Side-chain swaps in a nanobody against a P-II nitrogen regulator

An arginine stands out on a loop of the target, a P-II family nitrogen regulator from Caldisericota, placing a positive charge at a site rich in acidic residues. The binder is a nanobody, and numbering is sequential along each chain. Every structure here, and every gain, loss or tie, is a computed estimate rather than a measurement.

Target sequence: MAYLLVVVLNKTEKINRILERFIEVDVRGATIIDSIGMGRTLEPEVSTFSTLLEIFNVGSGRYPENKTIFTVIKEEKTLREAQRVVKEELNDFKEPGTGIMFVVPVIDFVGLAPSLEEEKKAIEEKRKIEKII

Starting nanobody: EVQLVESGGGVVQPGGSLRLSCAASGFPLRLARNYWYRQAAGIERELIAAIKAGGTTDYVDSVKGRFTISRDNSENTMYLQMNSLRAEDTGLYYCATELFENPYQRILYWGQGTLVTVSS

Here is the predicted structure of the unmutated complex.
């Protein structure tokens, strides 16, 4: 079992710092997507239905309002450190409109890079086979 | 473009020491896991040492206590100090940096390798 950590945030200037700190605590990869909050699509400055359709039709391109980071993490220790990093960079989410962070259990996964322990074990197993032959 | 250049290989007697260097450009080593691998003749490349972005190191059993991986972030260079060398340590030594072309599938970028020969 693994964990999916999801962070939705409005402060794009914080993204690079969060990703650097993720790397430091051994988060090995993440997906960052552009996202738009519901309130942004309903702002009074949007004056016609055709304008709204333009936003939705091109919606991921010109005006992303926030970013969504998600990453699959195998180890609970790494998850807790990643959560700590995000809370520290976003001032414990105290300011209104900062965003949301949540964790979802991942029942099964494919395609994650091997851990150092897995690579070391594979080397040891290969050496045992070579010695037996 | 990510480039890695190893240096410091050579011929040494058993029990001797060598220090390998890996100069990197195009990506800061501090933002990745970095590795040393080695390849003896007729064998696949094998991981021997790793240094994480946060500075934590790890080694395979065959080199633990003899080899030390380190990194100088200001020079964007990593090193492998090899002590108490044995004939079985002979091979091509590669540095590598871990990058992801998609969020979960890593790609290793490699140098060209530097030859270490341990013989009497």
């Amino acid at each position: 079992m693994a964990y999916l950590l999801v962070v939705v945030l409005n402060k794009t200037e914080k993204i690079n710092r969060i990703l650097e700190r993720f790397i430091e605590v051994d988060v090995r990869g993440a997906t960052i997507i552009d996202s738009i909050g519901m309130g942004r699509t309903l702002e009074p400055e949007v004056s016609t239905f055709s304008t709204l359709l333009e936003i939705f039709n091109v919606g991921s391109g010109r005006y992303p309002e926030n970013k969504t980071i998600f990453t699959v993490i195998k180890e609970e220790k790494t998850l807790r450190e990643a959560q700590r990093v995000v809370k520290e960079e976003l001032n414990d989410f105290k300011e209104p409109g900062t965003g949301i962070m949540f964790v979802v259990p991942v029942i099964d996964f494919v395609g994650l890079a091997p851990s150092l322990e897995e690579e070391k074990k594979a080397i040891e197993e290969k050496r045992k086979i070579e010695k037996i032959i | 473009e990510v480039q890695l250049v190893e240096s410091g290989g050579g011929v040494v007697q058993p029990g001797g020491s060598l220090r390998l260097s890996c100069a990197a450009s195009g990506f800061p080593l501090r933002l990745a896991r970095n590795y040393w691998y080695r390849q003896a003749a007729g064998i696949e490349r094998e991981l021997i040492a790793a240094i994480k972005a946060g500075g934590t190191t790890d080694y395979v059993d065959s080199v633990k206590g003899r080899f030390t991986i380190s990194r100088d972030n200001s020079e964007n260079t990593m090193y492998l100090q090899m002590n108490s060398l044995r004939a079985e340590d002979t091979g091509l030594y590669y540095c590598a940096t871990e990058l992801f072309e998609n969020p979960y599938q890593r790609i290793l970028y490699w140098g060209q390798g530097t030859l270490v020969t341990v013989s009497s």

At the start, that arginine, target Arg28, pairs with binder Glu98 and lies against binder Phe100. Each candidate makes swaps in the parent, the best nanobody so far.

Introducing leucine in place of Ala32 in CDR1, with leucine in place of Phe100, glutamine in place of Pro103 and tyrosine in place of Gln105 in CDR3, is predicted to leave binding about the same. Gln103 adds hydrogen bonds to the target, while Leu100 loses target Ala113 and the other swapped residues make no lasting contact. A gain and a loss may cancel. The parent stays.

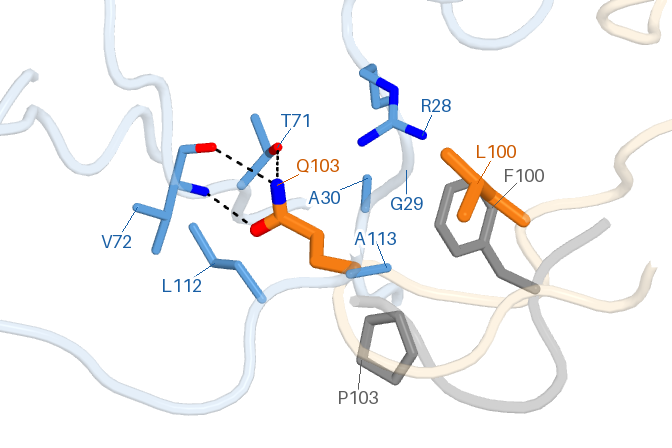
Glutamine in place of Pro103 and leucine in place of Phe100 near target Arg28 and Thr71, with old side chains gray, new ones orange and target residues blue. Dashes in these pictures mark polar contacts in a single prediction; the text follows the consensus of the predictions, so the two can differ.

Relative to the parent, asparagine in place of Tyr59 in CDR2 and glutamine in place of Pro103 make a far better predicted binder. Proline only grazes target Gly29 and Ala30. Glutamine, in a shifted pose, settles against target Gly29 and Leu112 and hydrogen bonds to Thr71 and the Val72 backbone. Its own backbone, which has the amide hydrogen that proline lacks, bonds to that of target Ala113. Asn59 holds no contact, so glutamine is the likelier cause, though it is not isolated here. Both swaps carry forward.

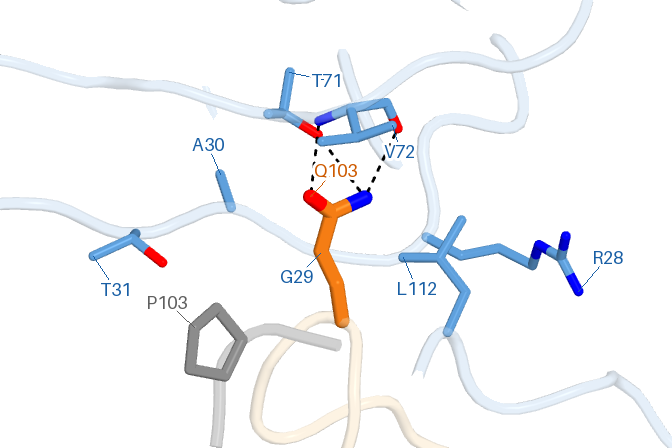
Glutamine in place of Pro103, near target Gly29, Thr71, Val72 and Leu112.

If leucine goes in place of Phe100 and phenylalanine in place of Gln103, the parent is expected to remain the better binder. Phe103 lies along target Phe70 to Val72 without glutamine's hydrogen bonds, Leu100 loses target Ala113 to Ser115, and the pose moves.

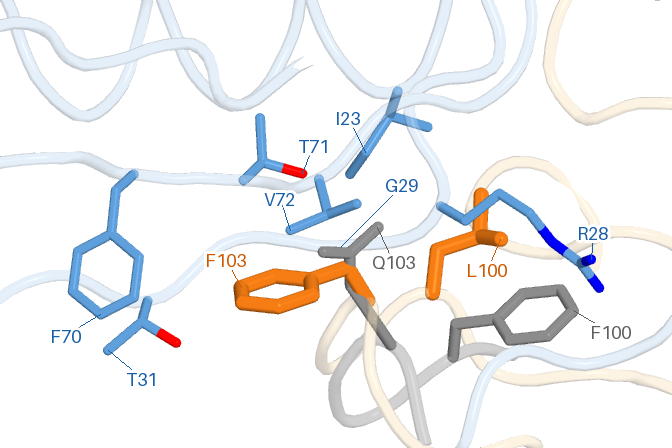
Phenylalanine in place of Gln103 and leucine in place of Phe100, near target Arg28 and Phe70 to Val72.

The next candidate has valine in place of Ala50, asparagine in place of Lys52 and serine in place of Asp58 in CDR2, plus phenylalanine in place of Tyr104 in CDR3. Its modelled affinity seems about the same as the parent's. Lys52's salt bridge to target Asp26 goes, but so does Asp58's like-charge approach to target Glu117, perhaps an even trade. Either ring at 104 only brushes the target. These swaps are dropped.

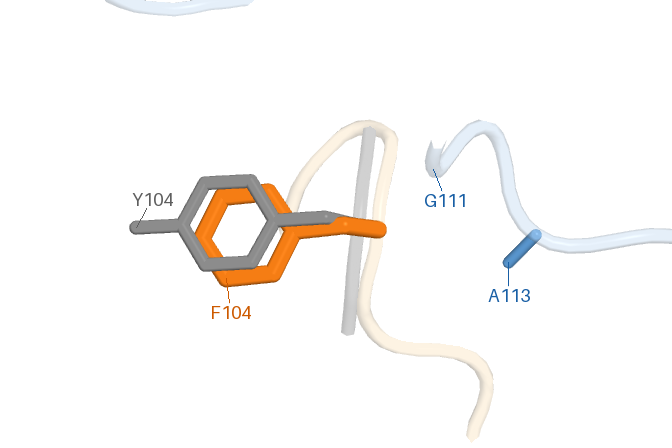
Phenylalanine in place of Tyr104, near target Gly111 and Ala113.

With tyrosine in place of Phe100 and isoleucine in place of Tyr104, the nanobody is predicted to be an inferior binder. The pose changes, and the ring at 100 leaves target Ala113 to Ser115 for Ile23, Val27 and a hydrogen bond to Asp26. Binder Arg30 and Leu31 lose target Glu20. Neither swap can be blamed separately.

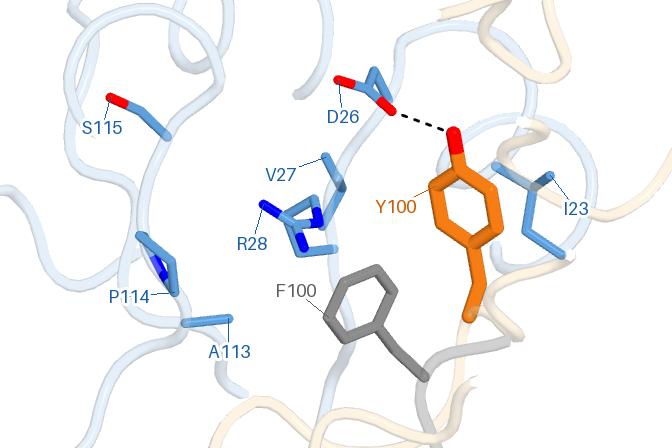
Tyrosine in place of Phe100, near target Ile23, Asp26, Arg28 and Ala113.

Introducing isoleucine in place of Arg33 in CDR1, tyrosine in place of Asn59, leucine in place of Phe100 and phenylalanine in place of Gln103 sharply lowers computed binding. Arg33's salt bridges to target Asp26 and Glu117 disappear, along with Gln103's bonds to target Thr71 and Val72. The nanobody repositions, and the new nonpolar contacts apparently fail to compensate.

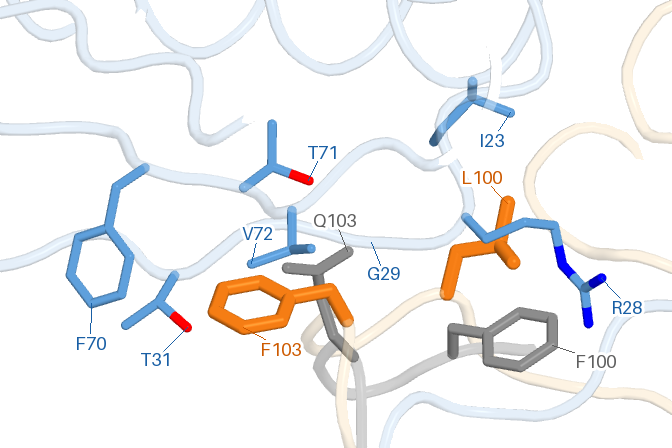
Phenylalanine in place of Gln103 and leucine in place of Phe100, near target Ile23, Arg28 and Thr71.

Relative to the parent, leucine in place of Phe100 alone makes a poorer predicted binder. Leucine still meets target Arg28 but not Ala113, Pro114 or Ser115, suggesting that it is too small to span both loops. This cost may be what masks a benefit of Gln103 in the first candidate.

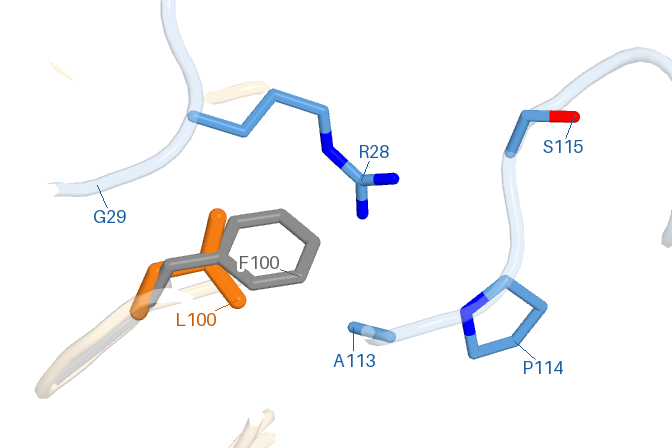
Leucine in place of Phe100, near target Arg28 and Ala113 to Ser115.

If CDR3 takes tryptophan in place of Phe100, tyrosine in place of Gln103, serine in place of Tyr104 and tryptophan in place of Leu108, the parent is expected to be the better binder by far. No reliable pose emerges, so the new contacts are unknown. Larger rings may crowd positions that already touch the target.

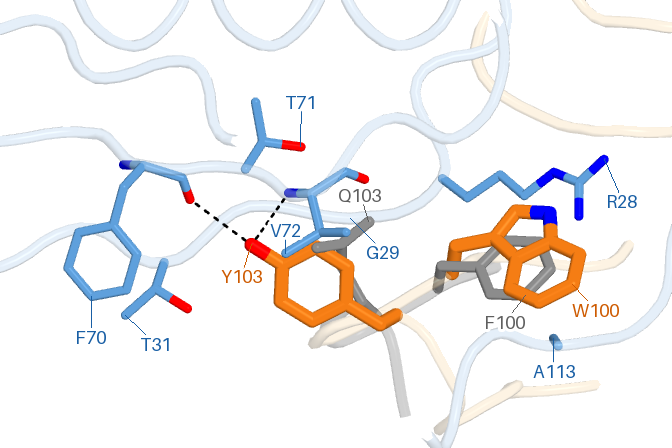
Tyrosine in place of Gln103 and tryptophan in place of Phe100, with target Arg28, Thr71 and Ala113.

With tyrosine in place of Phe100 as the only swap, modelled affinity is higher than the parent's. The ring stays against target Arg28 and Ala113 and gains hydrogen bonds to Arg28 and the backbone of Pro114 and Ser115, plausibly through its hydroxyl. The earlier loss with Tyr100 therefore points to Ile104 in that pairing, although the faint contacts at 104 do not explain it. Tyr100 joins the parent.

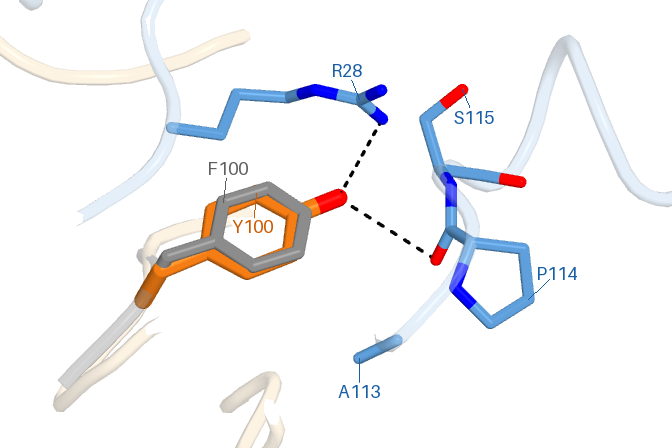
Tyrosine in place of Phe100, near target Arg28, Pro114 and Ser115.

With methionine in place of Leu99 and valine in place of Leu108 installed in CDR3, the nanobody is predicted to be a roughly equivalent binder. Neither residue at 99 engages the target, and valine covers target Leu116 as leucine does. The parent is unchanged.

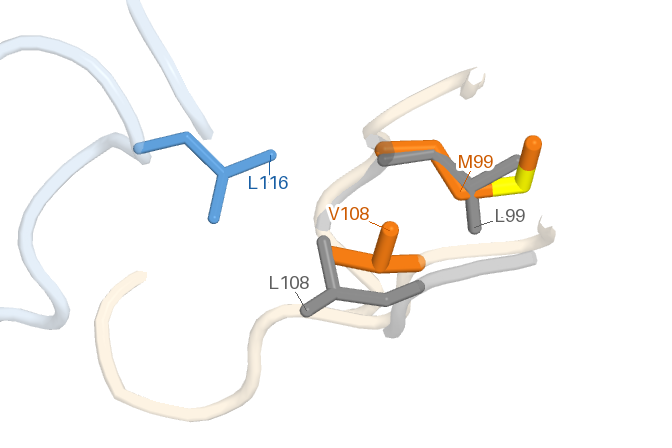
Valine in place of Leu108 and methionine in place of Leu99, with target Leu116.

Introducing threonine in place of Leu31 in CDR1, with arginine in place of Tyr100, aspartate in place of Asn102 and arginine in place of Tyr104, greatly lowers predicted binding. In the parent, Leu31 rests on target Glu20 and Tyr100 on target Arg28. An arginine at 100 could repel the latter, but the complex is too uncertain to show a cause.

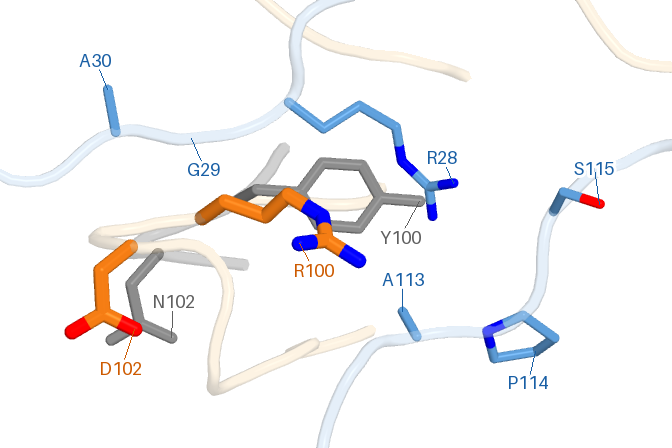
Arginine in place of Tyr100 and aspartate in place of Asn102, with target Arg28, Gly29 and Ala113.

Relative to the parent, asparagine in place of Arg33 makes a comparable computed binder. Salt bridges to target Asp26 and Glu117 are lost, but position 33 no longer sets a positive charge beside target Arg28. Binder Lys52 picks up target Glu117, while itself nearing Arg28. These effects may balance, and the parent stands.

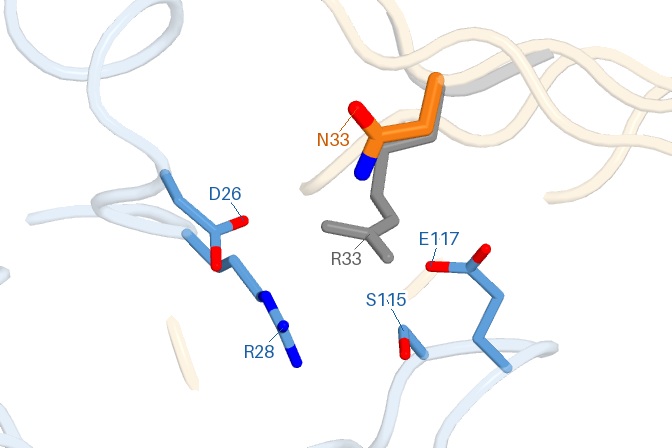
Asparagine in place of Arg33, near target Asp26, Arg28 and Glu117.

If tryptophan goes in place of Arg106 in CDR3, the parent is expected to bind far better. Arginine forms a salt bridge with target Glu119 and a hydrogen bond to the Pro114 backbone. Tryptophan merely leans on target Ala113 and Pro114 in an altered pose, so those polar links appear to matter.

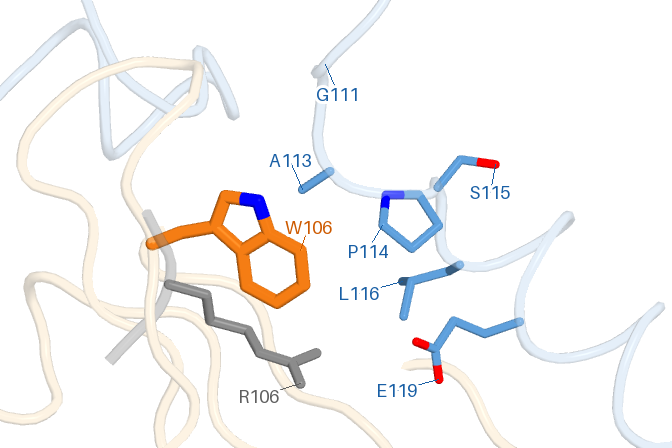
Tryptophan in place of Arg106, near target Ala113, Pro114 and Glu119.

For aspartate in place of Tyr100, modelled affinity is far lower than the parent's. Aspartate does form a salt bridge with target Arg28, but it abandons Ala113 to Ser115. Charge pairing seems a poor substitute for reaching both loops.

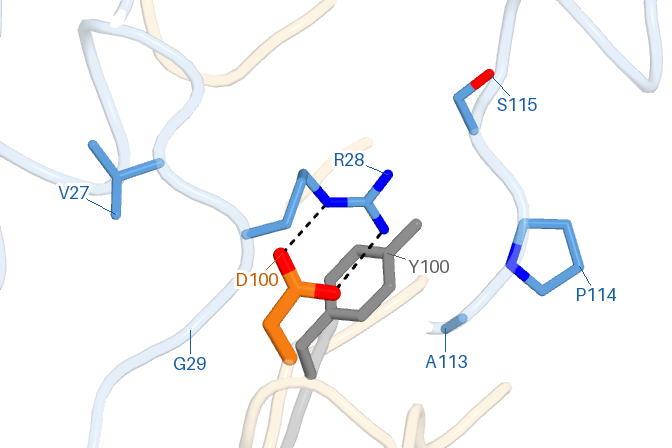
Aspartate in place of Tyr100, near target Arg28 and Ala113 to Ser115.

With serine installed in place of Gln103, the nanobody is predicted to be an inferior binder. Serine only skims target Arg28 and Gly29, the bonds to Thr71, Val72 and Ala113 vanish, and the pose slips. Polarity without glutamine's length appears insufficient.

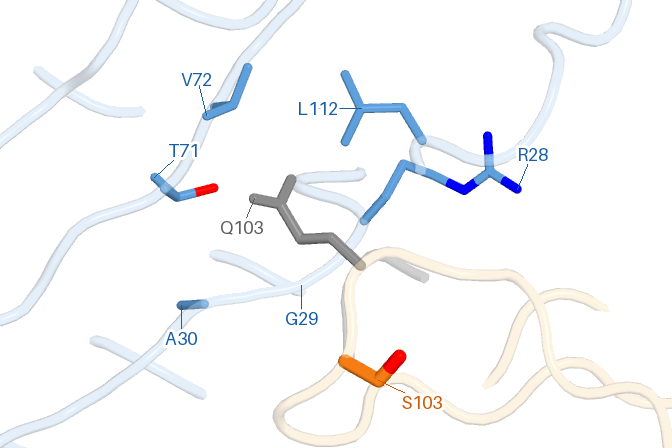
Serine in place of Gln103, near target Gly29, Thr71 and Val72.

Introducing glutamate in place of Tyr35, phenylalanine in place of Lys52, arginine in place of Glu98 and tyrosine in place of Asn102, across all three CDRs, steeply lowers computed binding. In the parent, Tyr35 covers target Leu116 and Glu117, Lys52 pairs with target Asp26, and Glu98 bonds to the target's Leu116 backbone. All of this may be disrupted, but there is no dependable pose to inspect.

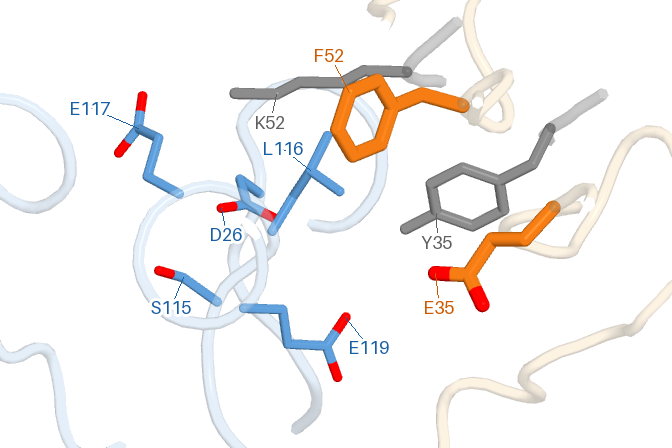
Phenylalanine in place of Lys52 and glutamate in place of Tyr35, with target Asp26, Leu116 and Glu117.

Relative to the parent, asparagine in place of Arg33, tyrosine in place of Asn59, methionine in place of Leu99 and valine in place of Leu108 make a better predicted binder. Asn33 hardly reaches target Asp26, Tyr59 and Met99 have no stable contact, and Val108 keeps target Leu116. Binder Lys52 gains target Glu117, and binder Arg106 gains target Leu116. Both additions also occur in candidates that tie, so the contacts do not explain the improvement. All four swaps are kept.

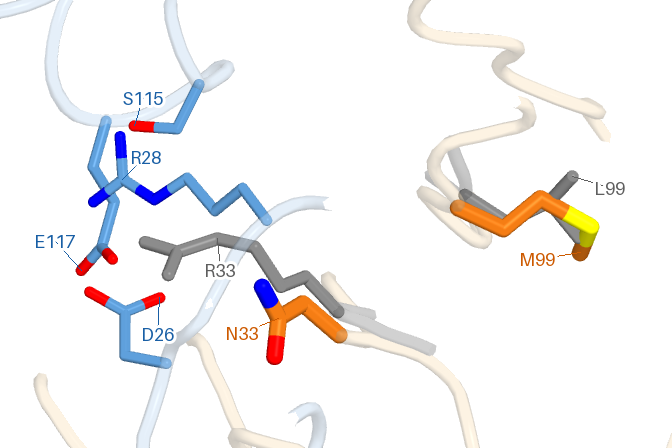
Asparagine in place of Arg33 and methionine in place of Leu99, with target Asp26, Arg28 and Glu117.

This candidate is the best overall, with a confidently modelled interface and far better predicted binding than the start. It differs from the start by Asn33, Met99, Tyr100, Gln103 and Val108, position 59 having returned to tyrosine.

Final nanobody: EVQLVESGGGVVQPGGSLRLSCAASGFPLRLANNYWYRQAAGIERELIAAIKAGGTTDYVDSVKGRFTISRDNSENTMYLQMNSLRAEDTGLYYCATEMYENQYQRIVYWGQGTLVTVSS

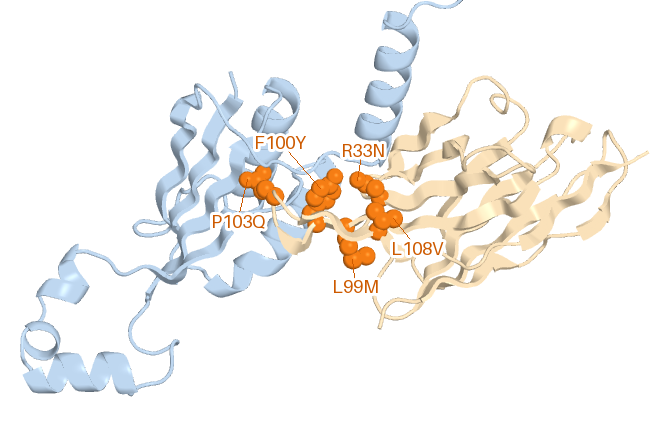
The final complex, with the target pale blue, the binder pale orange and side chains that differ from the start as orange spheres.

The predictions favor an interface carried by CDR3. Binder position 100 suits a ring that spans target Arg28 and the Ala113 to Ser115 loop, with tyrosine the best tried. Position 103 suits glutamine, long enough to hydrogen bond to the target strand at Thr71 and Val72. Position 106 suits arginine, linking target Pro114 and Glu119. Around these, binder Tyr35, Glu98 and a leucine or valine at 108 cover target Leu116, while binder Arg30 and Leu31 hold target Glu20. Arg33 appears dispensable despite its salt bridges.

The predictions disfavor leucine or aspartate at binder position 100, serine at 103, tryptophan at 106, and isoleucine at 104 alongside Tyr100. Aromatics at 103 and several new charges at once also fare poorly, though only in combinations that leave the cause open.